Interviewer: The target is the GIY-YIG domain-containing protein from Candidatus Woesearchaeota. What are the two starting sequences?

Designer: Target: MSDSSEPSTTARGNASTSAAAGRRAYVLVSYSLSGLPNLTKIQVSRRVNGYRSKKYVKGLVGGVREYTYPGLKDEPDVIHVAESALLLPKNDLATGFMEFLRRKLVTYTSREVWLQ
Starting binder: QFYLNLEGYSSRVARRLRRLIREAARNPENAQEAQSYVEYALNDPSMSDDDLVEDLNLVLEYFFGVEEEED

Structure prediction before any mutation:
Amino acid sequence: MSDSSEPSTTARGNASTSAAAGRRAYVLVSYSLSGLPNLTKIQVSRRVNGYRSKKYVKGLVGGVREYTYPGLKDEPDVIHVAESALLLPKNDLATGFMEFLRRKLVTYTSREVWLQ
Amino acid sequence: QFYLNLEGYSSRVARRLRRLIREAARNPENAQEAQSYVEYALNDPSMSDDDLVEDLNLVLEYFFGVEEEED
């Protein structure tokens, strides 16, 4: 926070190229589920694609509610570029997803990408 | 034999662990694989209670057909 408003570049006039303006940083995360247990594959699919869950509700007569949980692919700034690859904004979505993949022992690669 | 120490877990987590012990005793064909998932989740220090509950619900559903209950 304290560094976001205090540029100290002496090259500010030289860095006024239009190619740098308006581009946003993303992280391309590509992962592999090969060799992982089926339950792990389900956990990753749920995080990426979302899922529906029916839950019994104590005290509700006739008592099942259906819940829909969106996946990362449903976030407005996320692009599901292939079955096992996401382009995520360089923010908590990207770091959270990579942390999730690490927790599930999923092999992945990441690289920064700049898009218009 | 499906053994779990239930001390030190929240009531939400402990309830699901007790259910898992019961289901594994009734349906031993999946018990070993289910135990492996549960032990891995319980040994991960980065797991919150919500993370654990989600994983335990999935294990219950996947291996034992137990439908989720709302807390």
Every structure and binding outcome discussed here is a computer prediction; nothing was measured.

Interviewer: Trial 1 is E to D at position 70. Is this variant worse at binding the target than the parent sequence?

Designer: E70 sits in the binder's C-terminal loop. It packs against the target's K55, V57 and Y67, hydrogen-bonds to Y67, and pairs backbone to backbone with Y56. No, the variant is predicted to be better, so D70 joins the parent sequence. D70 gives up V57, keeps the other contacts and adds a salt bridge with the target's R65. That extra charge pairing may explain the gain.

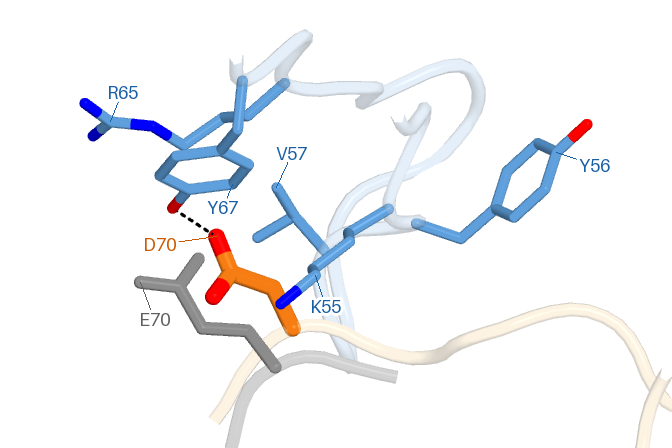
E to D at position 70, with the old side chain gray, the new one orange and the target's K55, Y56, V57, R65 and Y67 blue. Each close-up shows one of several predicted models, with close polar atoms joined by dashes; the text counts only contacts that most of the models share.

Interviewer: Trial 2 pairs D to R at position 44 with E to Q at position 67. Do these edits compromise binding relative to the parent sequence?

Designer: D44, in a loop, packs on the target's R103 and forms a salt bridge with it. E67, in the C-terminal loop, packs on Y56. Yes, the pair is predicted to compromise binding badly, and the parent sequence stands. The model finds no reliable placement, so there are no new contacts to read. R44 would set positive charge against R103, a likely problem, though the edits can't be separated.

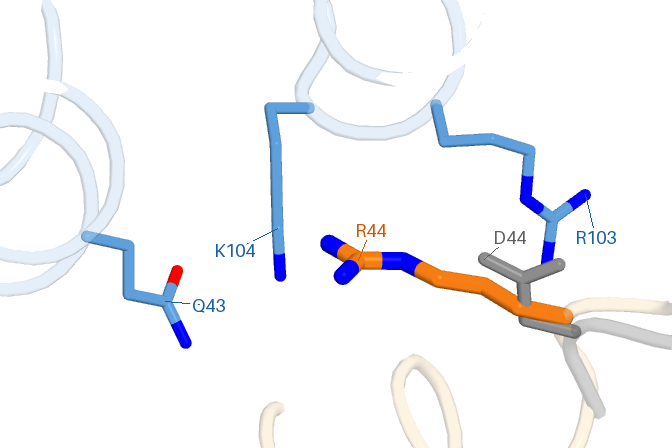
D to R at position 44, laid onto the parent's pose, near the target's Q43, R103 and K104.

Interviewer: Trial 3 is D to P at position 44. Can you tell me whether binding gets worse or better?

Designer: D44 is the residue with the salt bridge to the target's R103. Worse, most likely, by a plain margin in the prediction, so D44 stays. P44 only grazes R103. Y37 also loses its hydrogen bond to T40, while D55 gains one to Q43. Proline has no charge to offer an arginine, which probably accounts for some of the loss.

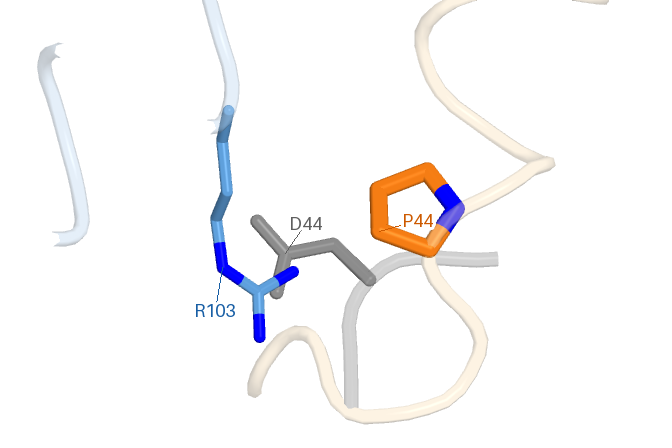
D to P at position 44, beside the target's R103.

Interviewer: Trial 4 combines D to E at position 44 with E to D at position 69. Is this variant worse at binding the target than the parent sequence?

Designer: D44 has its R103 contacts, and E69, in the C-terminal loop, packs on the target's K58. Yes, it is predicted to be far worse, and neither edit is kept. E44 still forms the salt bridge with R103, so lost charge there isn't the explanation. D69 makes only slight contact with K55 and Y56, and its neighbors E68 and D70 lose contacts too. The shorter acid at 69 may be involved, but the pairing leaves that open.

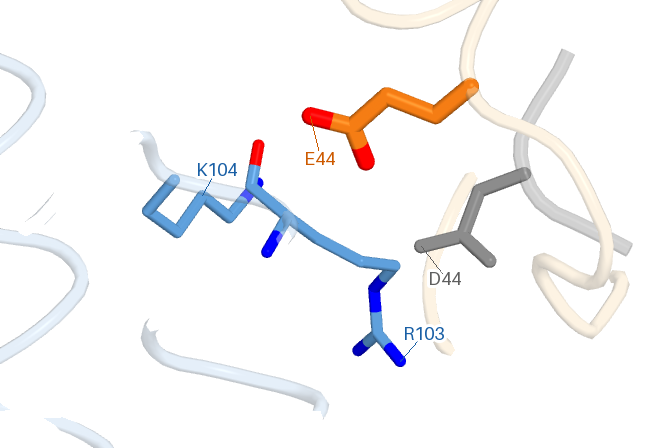
D to E at position 44, with the target's R103 and K104.

Interviewer: Trial 5 joins Y to W at position 37 with D to E at position 44. Do they compromise binding relative to the parent sequence?

Designer: Y37, on the second helix, packs on the target's L39 and hydrogen-bonds to T40. D44 again holds R103. Yes, the prediction is a large loss, and the parent sequence is unchanged. The binder settles in a different pose: W37 packs on N38, L39 and I42, while E44 hardly meets L105. Tryptophan's extra bulk may force the shift, but neither edit was isolated.

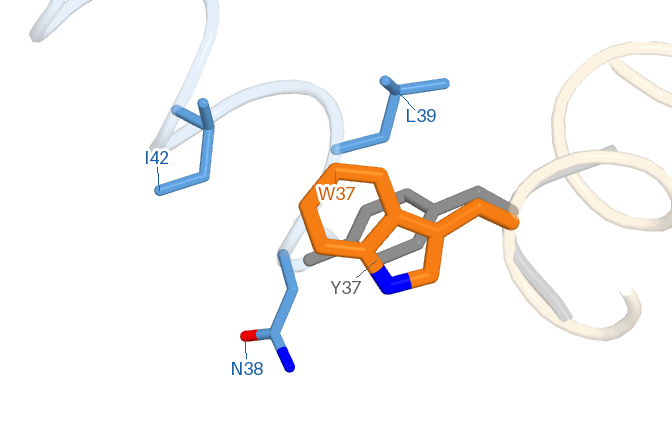
Y to W at position 37, with the old binder laid onto the new pose, near the target's N38, L39 and I42.

Interviewer: In trial 6, Y to E at position 40 comes with Y to W at position 62. Does binding get worse or better?

Designer: Y40, on the second helix, packs on the target's R103, and its side chain hydrogen-bonds to that residue's backbone. Y62, on the third helix, packs on L39 and I42. Worse, most likely, and by a lot in the prediction; both tyrosines remain. No dependable pose emerges. E40 lacks an aromatic ring and W62 is larger than tyrosine; either change could hurt.

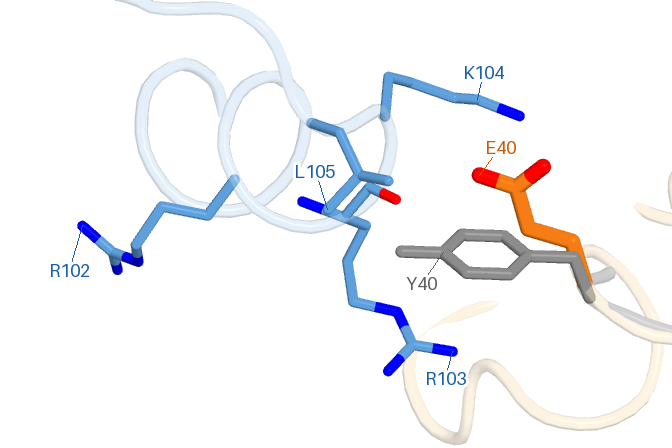
Y to E at position 40, laid onto the parent's pose, near the target's R102, R103, K104 and L105.

Interviewer: Trial 7 is Y to L at position 37 plus D to N at position 70. Is the variant worse at binding than the parent sequence?

Designer: Y37 touches the target's L39 and T40. D70 packs on K55 and Y67, bonds to Y67 and the backbone of Y56, and pairs with R65. Yes, it is predicted to be far worse, so both edits are dropped. The model can't place this binder with confidence. N70 has no negative charge for R65, and L37 has no hydroxyl for T40; the trial doesn't say which matters more.

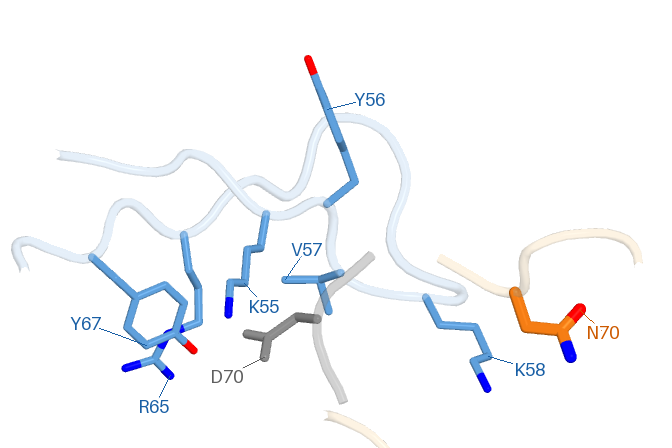
D to N at position 70, laid onto the parent's pose, near the target's K55, Y56, V57, K58, R65 and Y67.

Interviewer: Trial 8 sets Y to I at position 37 alongside E to A at position 69. Do these edits compromise binding?

Designer: Y37 has the same L39 and T40 contacts, and E69 packs on the target's K58. Yes, severely, according to the prediction, and the parent sequence carries on. Again the pose is too uncertain to interpret. I37 loses the aromatic ring and hydroxyl, and A69 loses the acid near a lysine. Both are plausible causes, and they remain tangled.

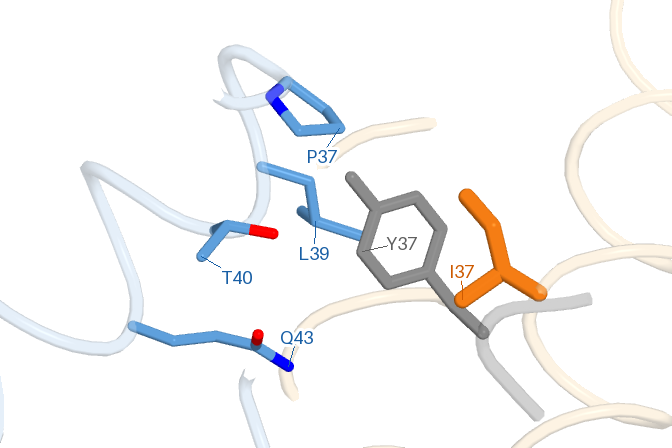
Y to I at position 37, near the target's P37, L39, T40 and Q43.

Interviewer: Trial 9 has Y to F at position 40 and L to F at position 58. Better or worse?

Designer: Y40 contacts the target's R103 by packing and a hydrogen bond. L58, on the third helix, packs on L39, I42 and Q43. Worse, most likely, with a large predicted drop, so neither is adopted. There is no trustworthy pose. F40 has no hydroxyl to make the side chain's hydrogen bond, and F58 is bulkier than leucine. The blame can't be divided.

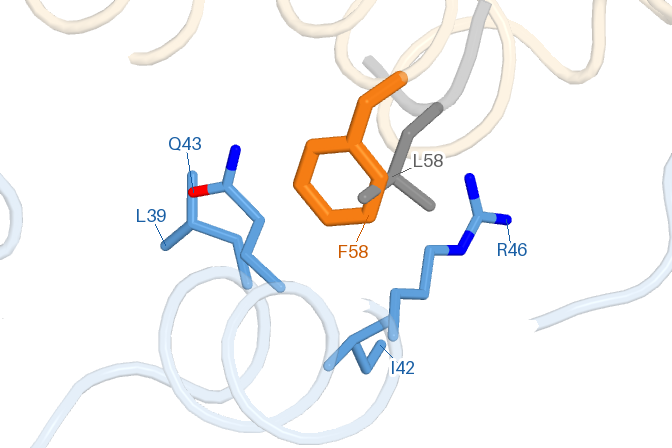
L to F at position 58, near the target's L39, I42, Q43 and R46.

Interviewer: Trial 10 is a single edit, D to I at position 70. Is it worse at binding than the parent sequence?

Designer: D70 brings a salt bridge to the target's R65, a hydrogen bond to Y67, backbone pairing with Y56, and packing on K55 and Y67. Yes, it is predicted to be far worse, and D70 stays. I70 still packs on K55, V57 and Y67, but the polar contacts are gone. Packing alone apparently can't replace an acid here.

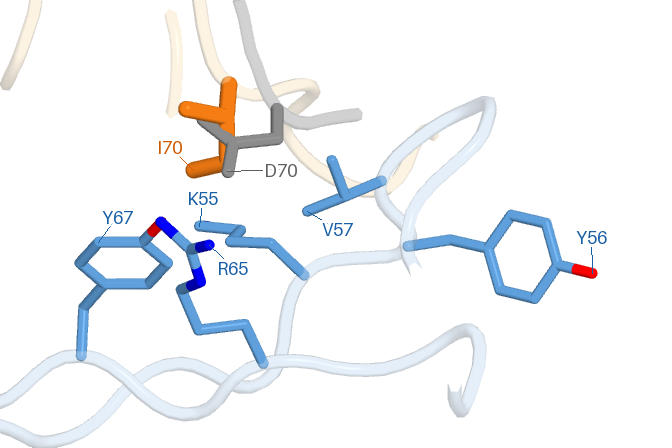
D to I at position 70, with the target's K55, Y56, V57, R65 and Y67.

Interviewer: Trial 11 pairs N to D at position 57 with E to P at position 68. Do they compromise binding relative to the parent sequence?

Designer: N57, on the third helix, just grazes the target's K55. E68, in the C-terminal loop, hydrogen-bonds to S53, packs on K55 and pairs backbone to backbone with Y56. No, the pair is a predicted improvement, and both edits enter the parent sequence. D57 forms a salt bridge with K55, while P68 keeps only the backbone bond. The new opposite charge at 57 is a likely contributor, though proline's share is unknown.

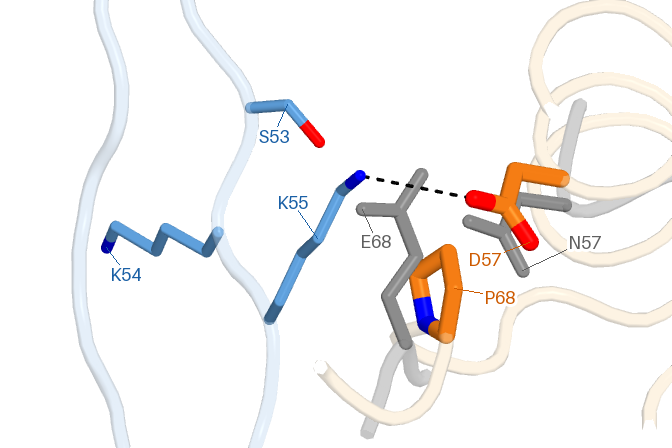
N to D at position 57 and E to P at position 68, near the target's S53, K54 and K55.

Interviewer: Trial 12 is Y to F at position 62 with E to K at position 67. Does binding get worse or better?

Designer: Y62 packs on the target's L39 and I42. E67 now lies just within reach of K54 and V64. Worse, most likely, and the predicted loss is large; the parent sequence holds. F62 keeps its predecessor's contacts, and K67 packs on Y56, but D57 loses its salt bridge with K55. A positive charge at 67, close to target lysines, may be unwelcome, though the tyrosine edit isn't cleared.

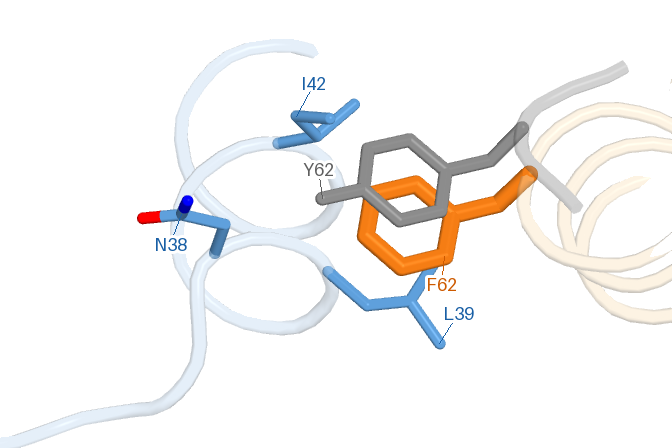
Y to F at position 62, with the target's N38, L39 and I42.

Interviewer: Trial 13 takes Y to L at position 37 and L to V at position 58. Is this variant worse at binding than the parent sequence?

Designer: Y37 packs on the target's L39, and L58 covers L39, I42 and Q43. Yes, it is predicted to be far worse, so neither edit advances. The model offers no firm pose. Both replacements are smaller than the originals, which may leave L39 poorly covered, but their effects are mixed together.

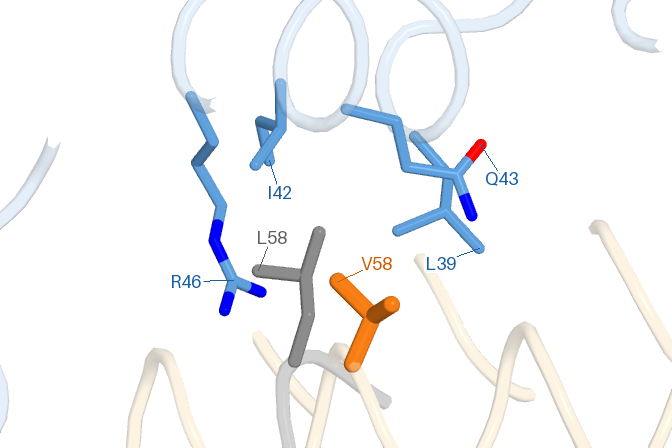
L to V at position 58, near the target's L39, I42, Q43 and R46.

Interviewer: Trial 14 is E to I at position 54, alone. Does it compromise binding?

Designer: E54, on the third helix, makes a salt bridge with the target's R47. Yes, the prediction is a heavy loss, and E54 is retained. I54 packs on the target's Y51 instead, and the binder's D51 also loses its salt bridge with R103. An uncharged side chain can't pair with R47, which fits the result.

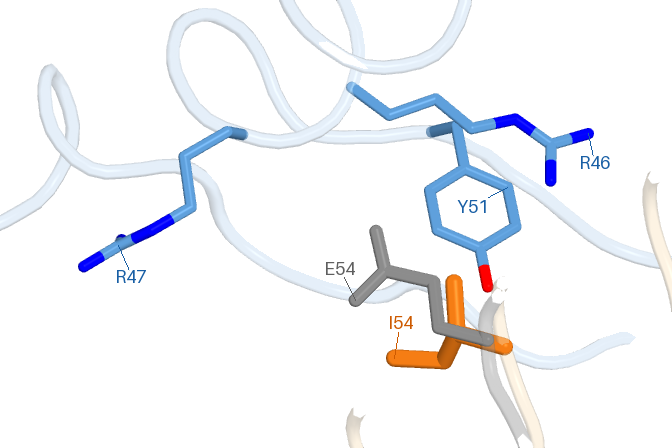
E to I at position 54, near the target's R46, R47 and Y51.

Interviewer: Trial 15 combines F to A at position 63 with D to E at position 70. Better or worse?

Designer: F63, on the third helix, barely reaches the target's L39. D70 packs on K55, V57 and Y67, hydrogen-bonds to Y67 and pairs with the backbone of Y56. Better, most likely, by a plain margin in the prediction, and both edits carry forward. A63 touches L39 no more than F63 did. E70 keeps both hydrogen bonds and its packing on V57 and Y67. Retaining the acid probably helps preserve this site, but the contacts don't show which edit brings the gain.

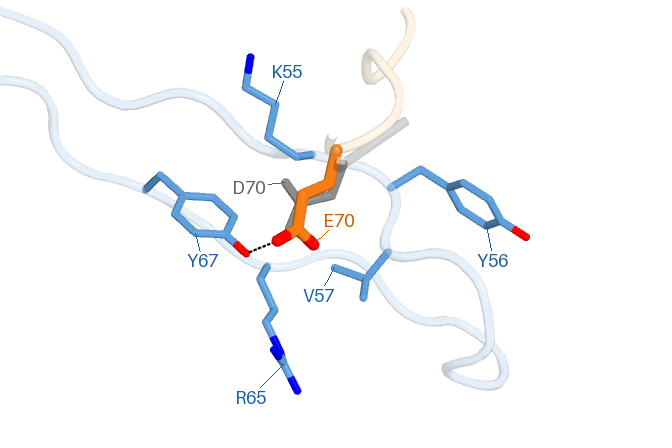
D to E at position 70, with the target's K55, Y56, V57, R65 and Y67.

Interviewer: Trial 16 is E to N at position 33 plus L to I at position 58. Is it worse at binding than the parent sequence?

Designer: E33, on the second helix, packs on the target's L39. L58 packs on L39, I42, Q43 and R46. Yes, it is predicted to be far worse, and the parent sequence stays put. N33 has no lasting contact, and I58 keeps Q43 and R46 but loses L39 and I42. Isoleucine's different shape may suit that greasy patch poorly, with N33's part unresolved.

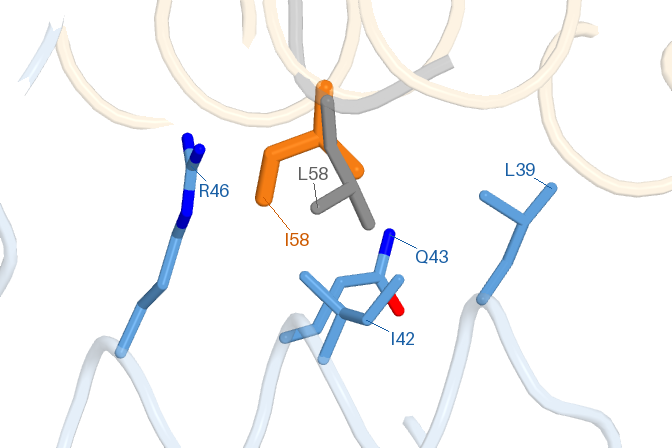
L to I at position 58, with the target's L39, I42, Q43 and R46.

Interviewer: Trial 17 joins E to D at position 54 with D to S at position 57. Do they compromise binding?

Designer: E54 packs on the target's Q43 and pairs with R47, while D57 pairs with K55. Yes, by a wide predicted margin, so both acids are kept as they were. No pose is reliable enough to read. S57 has no charge for K55, and D54 is shorter than glutamate; either may contribute.

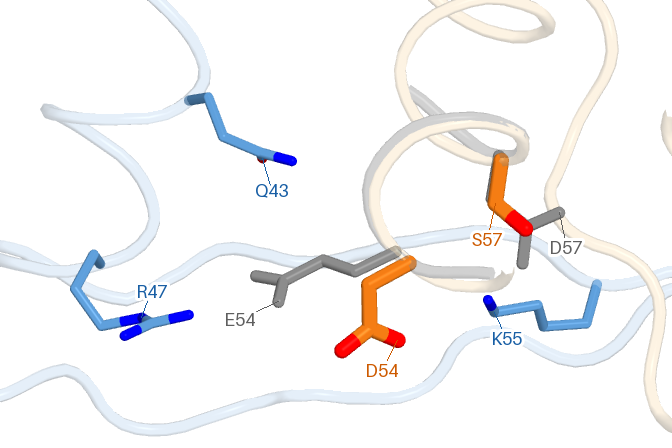
E to D at position 54 and D to S at position 57, laid onto the parent's pose, near the target's Q43, R47 and K55.

Interviewer: Trial 18 has Y to R at position 37 and E to S at position 70. Does binding get worse or better?

Designer: Y37 packs on the target's L39. E70 packs on V57 and Y67 and bonds to Y67 and the backbone of Y56. Worse, most likely, and far worse in the prediction; neither edit survives. The placement is unclear. R37 puts a charge against a greasy leucine, and S70 removes an acid, so both are suspects.

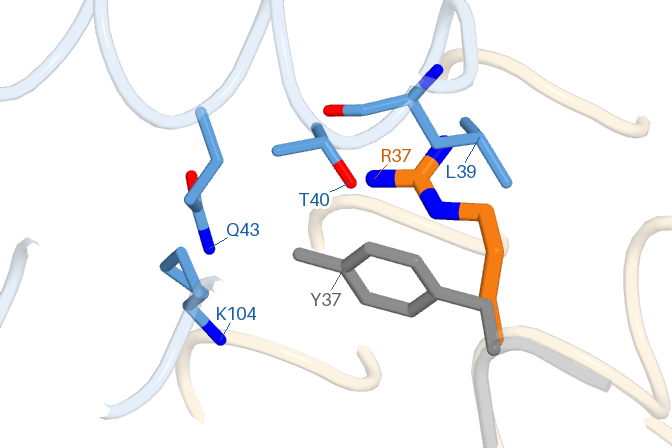
Y to R at position 37, laid onto the parent's pose, near the target's L39, T40, Q43 and K104.

Interviewer: Trial 19 is E to Q at position 70, by itself. Is it worse at binding than the parent sequence?

Designer: E70 has those same contacts with V57, Y67 and Y56. Yes, it is predicted to be far worse, and E70 remains. The model gives no confident arrangement. Glutamine is nearly the same size but uncharged, so the negative charge itself probably matters.

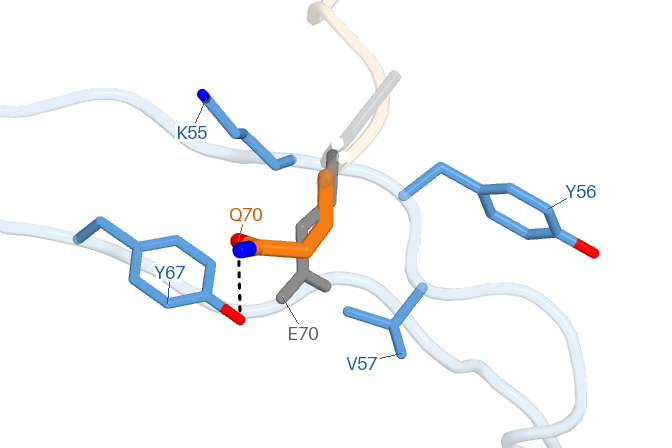
E to Q at position 70, near the target's K55, Y56, V57 and Y67.

Interviewer: Which sequence comes out best overall?

Designer: The product of trial 15, predicted to bind far better than the starting design. It differs from the start by D57, A63 and P68; position 70 is glutamate again.
Final binder: QFYLNLEGYSSRVARRLRRLIREAARNPENAQEAQSYVEYALNDPSMSDDDLVEDLDLVLEYAFGVEPEED

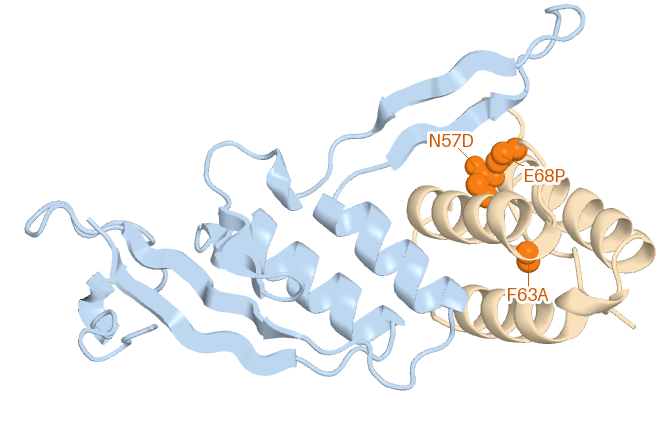
The whole final complex, target pale blue and binder pale orange, with the side chains that differ from the start as orange spheres.

Interviewer: What does this target want from a binder?

Designer: The predictions favor a greasy center ringed by acids. At the center, Y37, L58 and Y62 cover the target's L39 and I42. Tyrosine is favored at 37 and 62, and leucine at 58. Every replacement there fared far worse, but always alongside another edit, so these are strong hints, not proof. Y40 belongs with them: its side chain bonds to the backbone of R103, and both substitutes failed in pairs.

Around that center, acids meet the target's basic residues. E54 faces R47, and losing its charge alone was costly. D57 faces K55; it arrived with P68, so their credit is shared. D55 and E61 pair with K104 and R46 but were never edited. Aspartate at 44 is favored over proline, although it makes no listed contact in the final model.

Position 70 gives the clearest lesson: keep an acid. Aspartate and glutamate each appear in an improved design, while isoleucine and glutamine alone were both predicted far worse. Which acid is better may depend on the rest of the sequence.

What to avoid, on these predictions, is uncharged replacements at 54 and 70, and reshaping the greasy center. Adding positive charge near the target's arginines and lysines also looks risky, though it was only tried in combination.